# Mutating a minibinder against a DKNYY family protein

The target is a DKNYY family protein, possibly just one domain of it. The site spans several loops, two short stretches of strand and a helix near the C-terminus, and it offers a mixture of hydrophobic, polar and charged side chains.

Target sequence: MKKNILKILLFLVLGNVGFGDAAQILGDYYSIDKGKVYYRNKILEGANPKTAELIGFSLLKDDKNVYYVGEKIKDVKIKNFEKLGKNYWKNDNKIYYRDKKIENADIMSFKVLNEDYAKDKNHVYCGNEVIDPSPLLGKIKNPETFEFLPNGILYGKDKYNVYYISSTMSNCFDSYYFIHEVKGINKDKVEVLNKWFIKDDKNIYFKGKILEGVDYNTFEVLPNGDGKDKNRSYEYLTKDELKWF

Starting binder, a helical minibinder of 93 residues: MNISDADRRALRSIVLRAHARVQEGGFDPDDEDDDHRDAFSALQKELFAEVEGSSMAQDAKDLAARLIFEILRAGTGLSDEEVQDMIDRALAQ

Modelled complex:
Amino acid sequence: MKKNILKILLFLVLGNVGFGDAAQILGDYYSIDKGKVYYRNKILEGANPKTAELIGFSLLKDDKNVYYVGEKIKDVKIKNFEKLGKNYWKNDNKIYYRDKKIENADIMSFKVLNEDYAKDKNHVYCGNEVIDPSPLLGKIKNPETFEFLPNGILYGKDKYNVYYISSTMSNCFDSYYFIHEVKGINKDKVEVLNKWFIKDDKNIYFKGKILEGVDYNTFEVLPNGDGKDKNRSYEYLTKDELKWF
Amino acid sequence: MNISDADRRALRSIVLRAHARVQEGGFDPDDEDDDHRDAFSALQKELFAEVEGSSMAQDAKDLAARLIFEILRAGTGLSDEEVQDMIDRALAQ
Repeated sequence: MKKNILKILLFLVLGNVGFGDAAQILGDYYSIDKGKVYYRNKILEGANPKTAELIGFSLLKDDKNVYYVGEKIKDVKIKNFEKLGKNYWKNDNKIYYRDKKIENADIMSFKVLNEDYAKDKNHVYCGNEVIDPSPLLGKIKNPETFEFLPNGILYGKDKYNVYYISSTMSNCFDSYYFIHEVKGINKDKVEVLNKWFIKDDKNIYFKGKILEGVDYNTFEVLPNGDGKDKNRSYEYLTKDELKWF
Repeated sequence: MNISDADRRALRSIVLRAHARVQEGGFDPDDEDDDHRDAFSALQKELFAEVEGSSMAQDAKDLAARLIFEILRAGTGLSDEEVQDMIDRALAQ
């Protein structure tokens, strides 16, 4: 899909305009041509070309409706529409991730963390789903103060703990998360080294666990993502998660 | 953590069945095929629901879920011996 979107955008910029009545390109396969709004080759029936605008990834709105991937999102009231991020938006009633409601989101405390993650006072979300729905795989103790560390999504912290966060799949949808508390870390002294290695004032941590036997003062990360100290290397592709047991 | 002998047997049974289902399905957490992803997602929901619905004490449920998580994350990448070793280490703590 992303390659096709790029090819269409380049094609429309470079080649499709041959005279004065060219289609207006909105992006993400949306266009306006001869008074009609299109997604790919299909007319969006009832869409208003005068107010249509792209508001996010494959998200289009007009003065009445919101559309995702060329389909009108059902039962959406456009009143007090507000874009919150590339994939998050709201009206008076609900928070949405793309075309999906976030059930029971606290609207007043809702904050976007990045492109696909958000939080409110009660939960952290990936897409429209809570990342810790059951205590079986850990929980974030204080979602309201939760932030990702500034190197990706593998580490986060709240006012109580630092967490290593792993998932069963490579995207938000239908993924399960292991929310591992990083034990023994001084959360007020956390320094990010790369996406896998973090440290505090005394220890180096790798994928949420103290890196045993490391020479703290000579430890550094390498361009390929590995760690090393004066004595040895530490490969980031290891199956260190299996050592939780 | 003190897990009863009955719960240790139940945990091993549920985790080994989870491993077998992942192997039989040929599941790969990085496979982008829609039908594959849907089947894997359905399996994950079933496996964690089975843990939740079991009669095990909560400590045993938590441990079983952690073991199943690692099996799912690895897809078909864990051998039978590696899974048995994981279970043994988890229960020895």

The binder meets the target mainly through helices 2 and 3, with helix 4 lying against the target's C-terminal end. All the complexes here are computer models, so both the structures and the binding outcomes are predicted rather than measured. Each design is compared with the parent sequence, meaning the best one found up to that point, and mutations are always in the binder.

## Asp62Ile

Asp62, in helix 3, only grazes target Leu136. Next to the parent sequence, the Asp62Ile design is predicted to bind the target better.

Ile62 now rests against Leu136, although binder Val51 loses its packing on that leucine. The likely gain comes from giving a hydrophobic target residue a hydrophobic neighbor in place of a carboxylate, which prefers water. Asp62Ile is carried forward into the parent sequence.

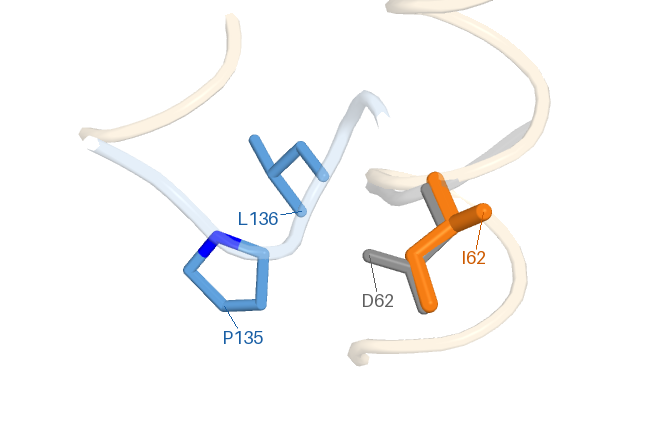
Asp62Ile beside target Pro135 and Leu136, with the old side chain in gray, the new one in orange and target residues in blue. Each close-up shows one of several predicted models, with close polar atoms joined by dashes; the discussion ignores those that don't recur across predictions.

## Leu78Phe

Leu78 sits in the loop after helix 3 and leans on target Leu242. With Leu78Phe, the binder's modeled hold on the target is essentially unchanged.

The phenylalanine finds no lasting contact, while binder Lys45 picks one up with target Tyr176. Either the loop contact matters little or the change elsewhere offsets its loss. The parent keeps Leu78.

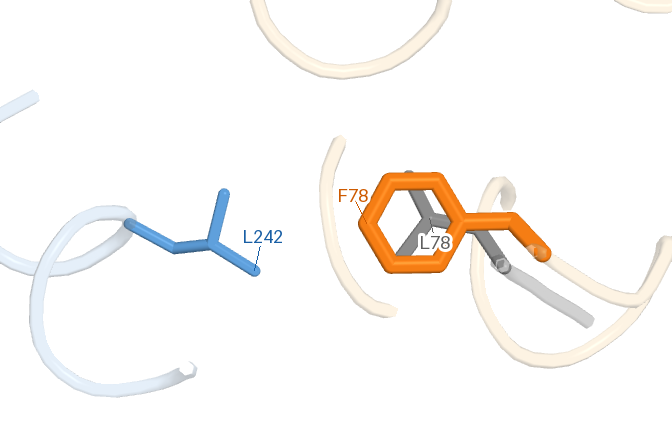
Leu78Phe with target Leu242.

## Gln58Trp and Arg66Leu

Both positions are in helix 3, where Gln58 brushes target Leu136 and Arg66 lies against target Phe178 and Phe245. The double mutant behaves as a compromised binder in the prediction.

Trp58 reaches target Pro135 and Leu136, and Leu66 retains both phenylalanines, but binder Ile62 comes off Leu136. The tryptophan may be competing for that leucine, though this design alone cannot assign blame. Neither mutation is kept.

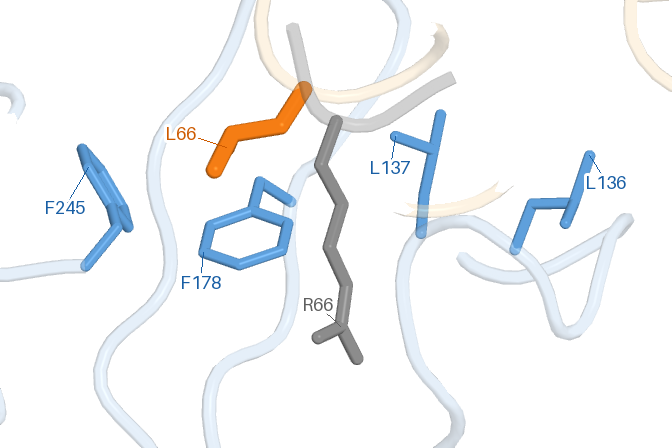
Arg66Leu with target Leu136, Leu137, Phe178 and Phe245.

## Arg66Leu

Here only Arg66, the neighbor of target Phe178 and Phe245, is replaced. In the model, Arg66Leu appears to impair binding.

Leucine still touches both rings. Nearby, binder Gln93 leaves target Phe245 and binder Arg89 gains a hydrogen bond to its backbone. Arginine's long chain and flat, charged tip can lie favorably against aromatic rings, which may be what leucine lacks. This mutation is harmful enough by itself to be a plausible cause of the previous result, and Arg66 stays.

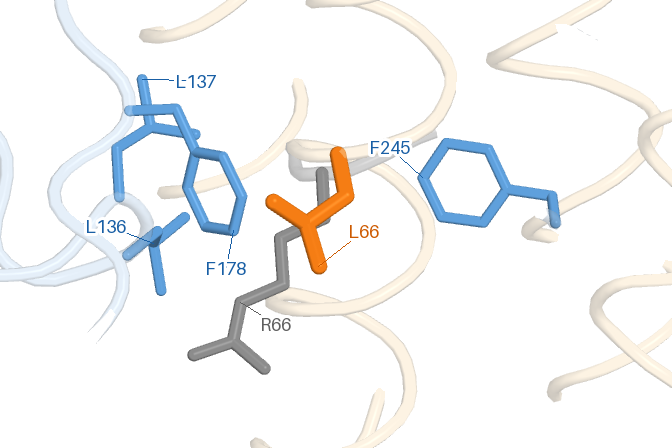
The single mutation Arg66Leu with target Leu136, Leu137, Phe178 and Phe245.

## Phe40Pro and Leu67Phe

Phe40 in helix 2 contacts target Met169, and Leu67 in helix 3 contacts target Phe245. Our model estimates that Phe40Pro with Leu67Phe diminishes binding.

Pro40 makes no stable contact, and binder Phe27, Pro29 and Asp31 instead engage target Met169, Ser170 and Asn171. Phe67 stays on Phe245, but binder Ala90 and Gln93 lose it. Proline may disturb helix 2, or the bigger ring at 67 may crowd its neighbors. Both mutations are dropped.

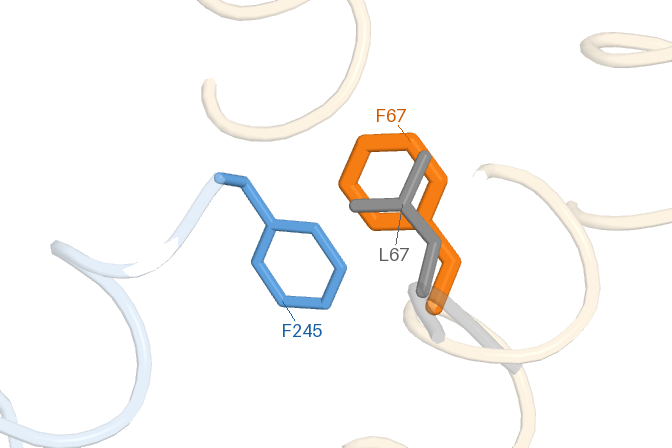
Leu67Phe with target Phe245.

## Arg89Ala

Arg89, in helix 4, rests against target Lys243. Compared with the parent sequence, the Arg89Ala design is predicted to bind about equally well.

Alanine hardly reaches the lysine, which suggests that this contact between two positively charged residues contributes little. The parent is left as it is.

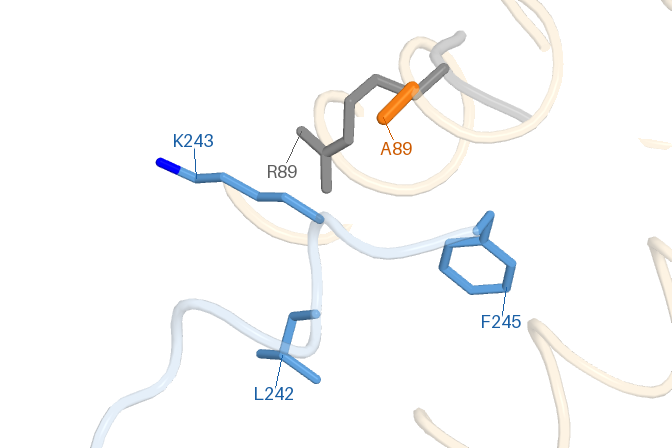
Arg89Ala with target Leu242, Lys243 and Phe245.

## Leu67Trp and Phe69Ile

In helix 3, Leu67 touches target Phe245, while Phe69 nestles among target Leu137, Ser166, Ser167, Thr168, Tyr177 and Phe178. With these two mutations, the predicted hold on the target loosens sharply.

Ile69 keeps part of that pocket and adds target Tyr176, but misses Ser166, Ser167 and Tyr177. Trp67 shifts to target Leu242, and binder Ala90 and Gln93 again leave Phe245. An underfilled pocket is a plausible cause, though the tryptophan may share the blame. Neither is carried forward.

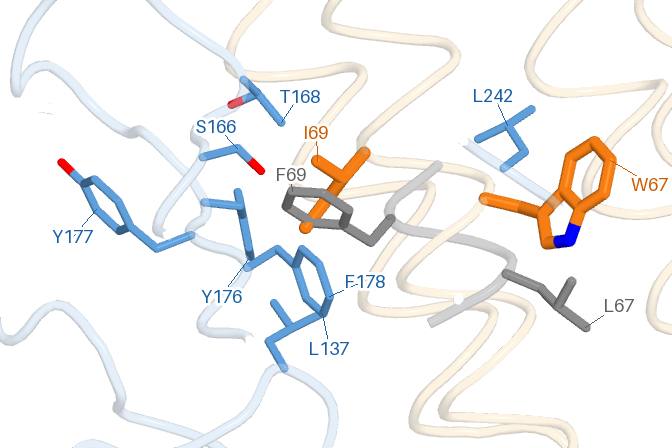
Phe69Ile and Leu67Trp with target residues including Leu137, Thr168, Tyr176, Phe178 and Leu242.

## Phe48Ser and Ala90Leu

Phe48 in helix 2 spans target Leu137 and Tyr176, and Ala90 in helix 4 touches target Phe245. This design is computed to be a weaker binder than its parent.

Ser48 touches and hydrogen-bonds to Tyr176 but no longer reaches Leu137. Leu90 remains on Phe245, while binder Leu63 and Gln93 lose contact with it. The new hydrogen bond may not repay the lost aromatic surface, and crowding around Phe245 could add to the cost. The pair is discarded.

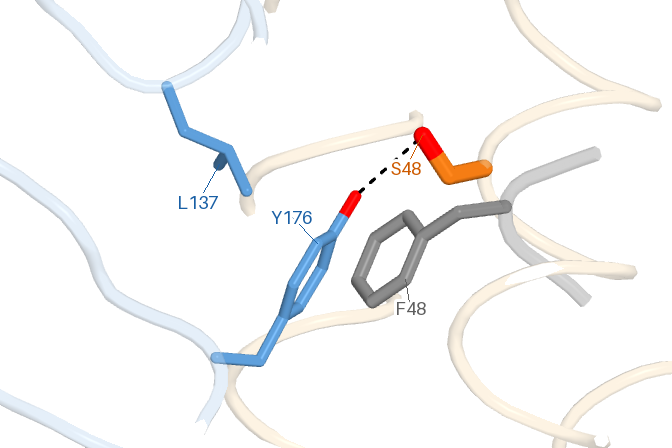
Phe48Ser with target Leu137 and Tyr176.

## Gln93Phe

Gln93, the binder's last residue, lies against target Phe245. Gln93Phe appears to have no real effect on modeled binding.

The new ring never settles on the target. Chain ends tend to be mobile, so this is probably a poor place to anchor an aromatic pair. Gln93 remains.

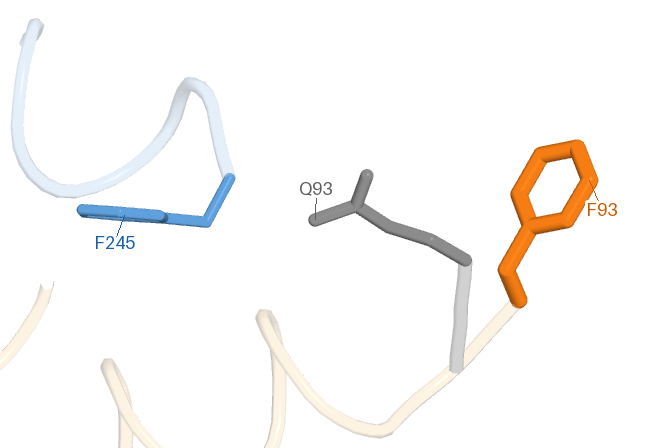
Gln93Phe with target Phe245.

## Phe69Glu

This design changes only Phe69, in the pocket lined by target Leu137, Ser166 to Thr168, Tyr177 and Phe178. Our model estimates that Phe69Glu greatly diminishes binding.

Glu69 hydrogen-bonds to target Ser166 and His180 but keeps only Phe178 as a packing partner, and binder Arg66 loses that same ring. The polar bonds apparently cannot pay for removing the phenyl ring and partly burying a charge. As a single mutation, this ties the loss directly to position 69, and the parent keeps its phenylalanine.

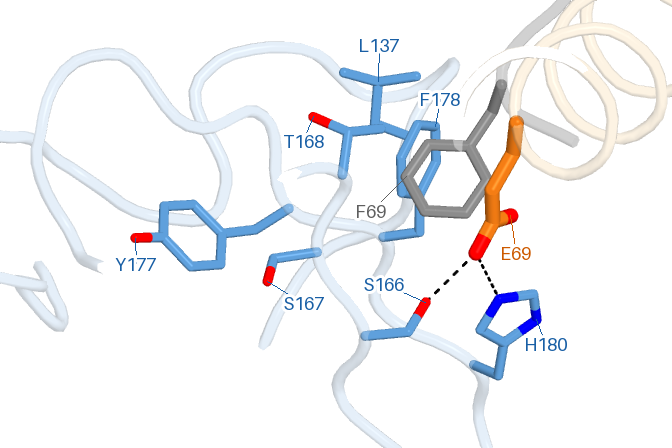
Phe69Glu with target Leu137, Ser166 to Thr168, Tyr177, Phe178 and His180.

## Arg37Asn

Arg37, in helix 2, lies against target Met169. Next to the parent sequence, the Arg37Asn design is expected to bind about as well.

Asparagine also contacts Met169, so neither arginine's length nor its charge seems necessary here. The mutation is not adopted.

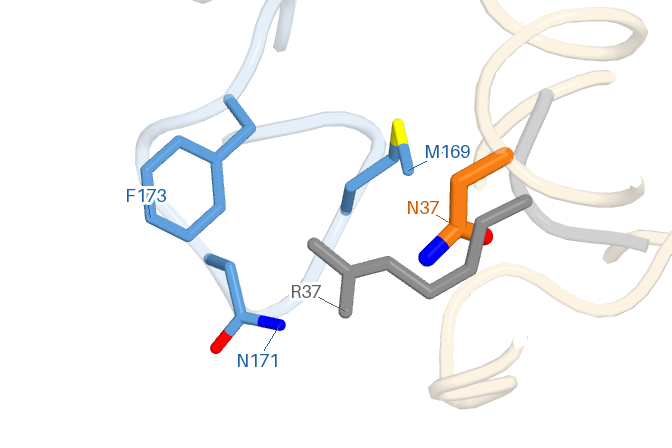
Arg37Asn with target Met169, Asn171 and Phe173.

## Asp30Arg and Gly77Ser

Both are loop positions: Asp30 skims target Ser170, and the backbone of Gly77 hydrogen-bonds to target Lys239. With both mutations, the computed hold on the target stays about the same.

Arg30 has no consistent partner and Ser77 only brushes Lys239, while binder Arg73 gains a hydrogen bond to the backbone of target Ser167. These peripheral contacts look minor or easily traded. The parent does not change.

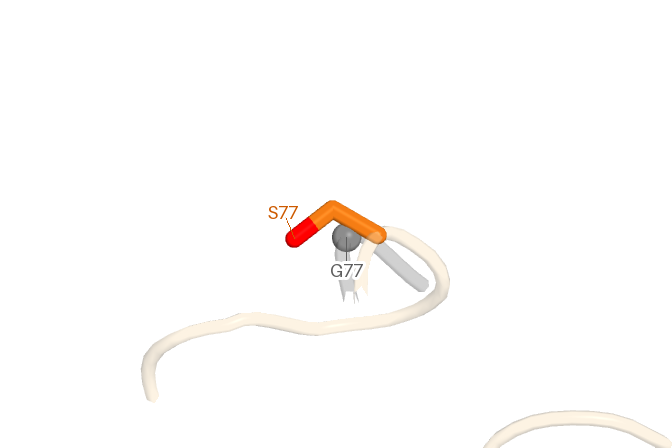
Gly77Ser, with no target residue close enough to be drawn.

## Phe69His and Arg73Asp

Phe69 fills its pocket beside target Phe178. One turn along helix 3, Arg73 rests on target Ser166 and Ser167 and forms a salt bridge with target Glu241. The double mutant behaves as a severely compromised binder in the model.

His69 hydrogen-bonds to the target backbone at Ser166 and Tyr176 but loses contacts that include Leu137. Asp73 puts a negative charge near Glu241, and binder Phe40 comes off target Met169. A more polar ring and charge repulsion could both contribute, and their shares cannot be separated. Neither is kept.

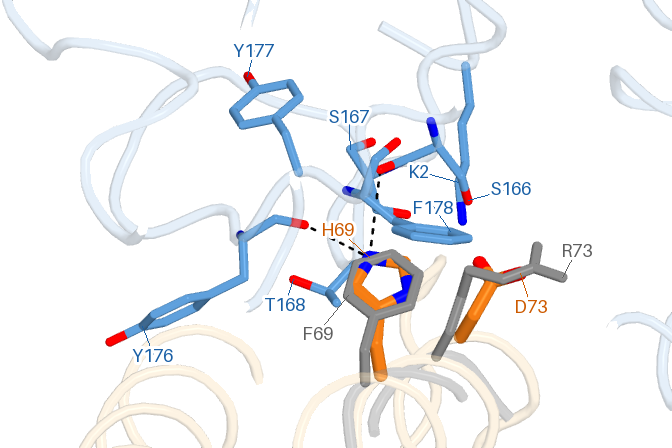
Phe69His and Arg73Asp with target residues including Ser166 to Thr168 and Tyr176 to Phe178.

## Val51Ile and Ala65Ile

Val51 in helix 2 is just within reach of target Leu136, while Ala65 in helix 3 sits directly against it. Together, these mutations appear to impair predicted binding badly.

Ile51 makes no lasting contact. Ile65 touches target Leu136 and Leu137, but binder Phe69 loses Leu137. Extra bulk at 65 may wedge the surfaces apart, although an effect of Ile51 on the binder's own packing is also possible. The parent retains both smaller residues.

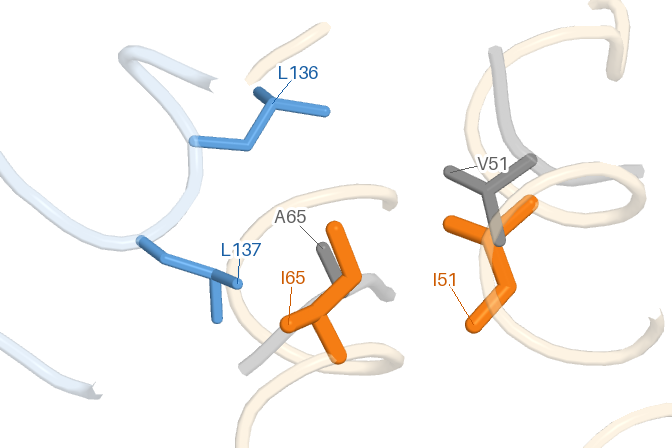
Ala65Ile and Val51Ile with target Leu136 and Leu137.

## Met86Tyr

Met86, in helix 4, contacts target Leu242. Our model estimates that Met86Tyr makes no appreciable change to binding.

Tyrosine meets the same leucine, suggesting that either side chain supplies enough nonpolar surface. Met86 stays.

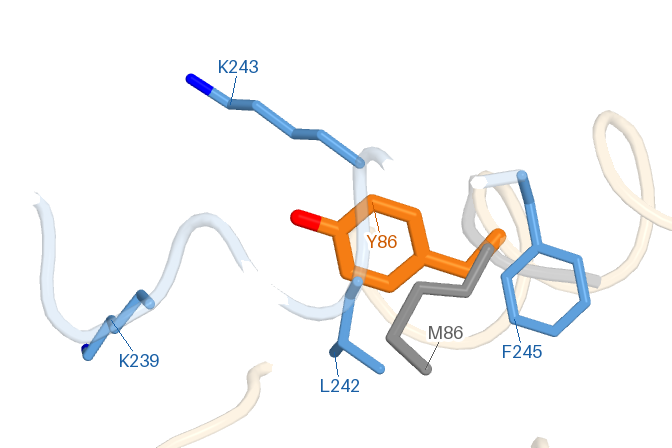
Met86Tyr with target Lys239, Leu242, Lys243 and Phe245.

## Phe48Leu and Ala65Phe

Phe48 covers target Leu137 and Tyr176, and Ala65 meets target Leu136. Against the parent sequence, this design is predicted to bind far worse.

Leu48 holds only Tyr176, while Phe65 contacts Leu137 instead of Leu136. Farther away, binder Leu63, Arg73 and Met86 all lose target contacts. That spread suggests a shifted binder and fits the idea that 65 has little spare room, though the smaller residue at 48 may also matter. Both mutations are dropped.

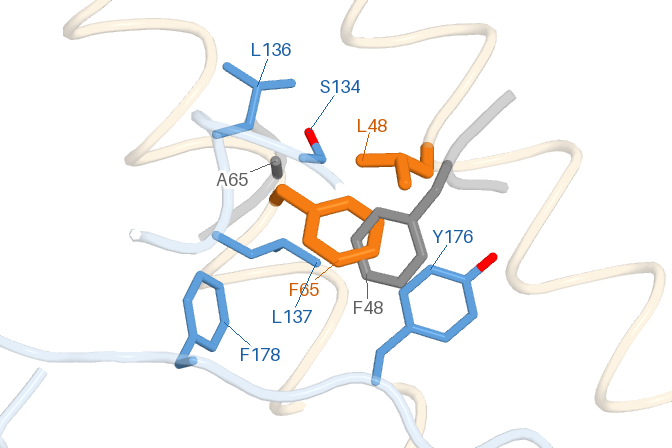
Phe48Leu and Ala65Phe with target Ser134, Leu136, Leu137, Tyr176 and Phe178.

## Glu32Met and Arg73Lys

Glu32 is a loop residue with no regular target partner. Arg73 lies on target Ser166 and Ser167 and pairs with target Glu241. With Glu32Met and Arg73Lys, the predicted hold on the target tightens.

Met32 lightly touches target Met169, and Lys73 keeps the salt bridge while giving up the serines. These contacts do not clearly explain the gain, and neither mutation is tested alone. Both are carried forward.

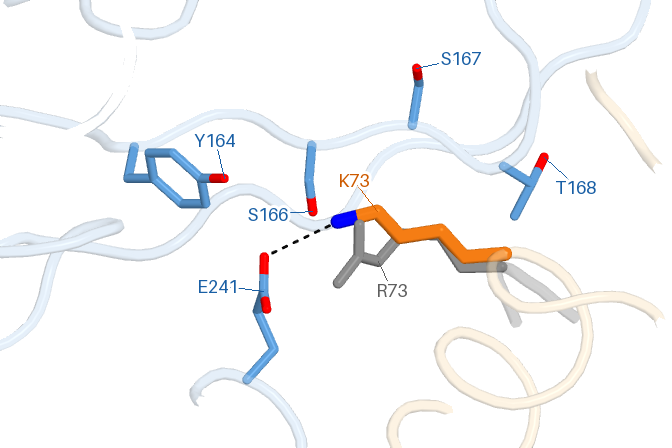
Arg73Lys with target Tyr164, Ser166 to Thr168 and Glu241.

## The final design: Glu32Met, Asp62Ile and Arg73Lys

The best design overall carries these three mutations. It is predicted to bind far better than the starting binder, and its interface is modeled with confidence.

Final sequence: MNISDADRRALRSIVLRAHARVQEGGFDPDDMDDDHRDAFSALQKELFAEVEGSSMAQDAKILAARLIFEILKAGTGLSDEEVQDMIDRALAQ

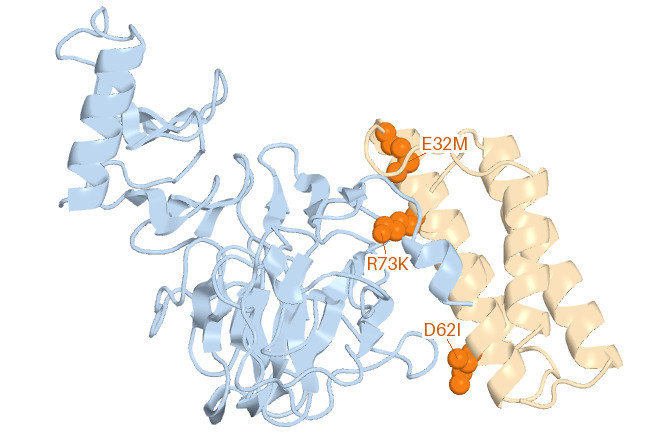
The whole final complex, with the target in pale blue, the binder in pale orange and side chains that differ from the start as orange spheres.

## What this target wants from a binder

The predictions favor a closely fitted, largely hydrophobic center on helices 2 and 3. The clearest preference is for Phe69 in the pocket between target Leu137, Thr168 and Phe178. Every design that replaces it fares far worse, even with new hydrogen bonds, although only glutamate is tested alone. Single mutations also support a hydrophobic isoleucine at 62 against target Leu136, and arginine over leucine at 66 beside target Phe178 and Phe245.

Paired mutations give less certain guidance. They point to an aromatic residue at binder position 48, a small one at 65 and a positive charge at 73 facing target Glu241, with Lys73 plus Met32 the best combination tried. They also argue for keeping Phe40 and Leu67.

The changes tried at binder positions 30, 37, 77, 78, 86, 89 and 93 make little predicted difference. The models suggest avoiding polar replacements for the central phenylalanines, extra bulk at 65 or 67, proline in helix 2 and a negative charge opposite target Glu241.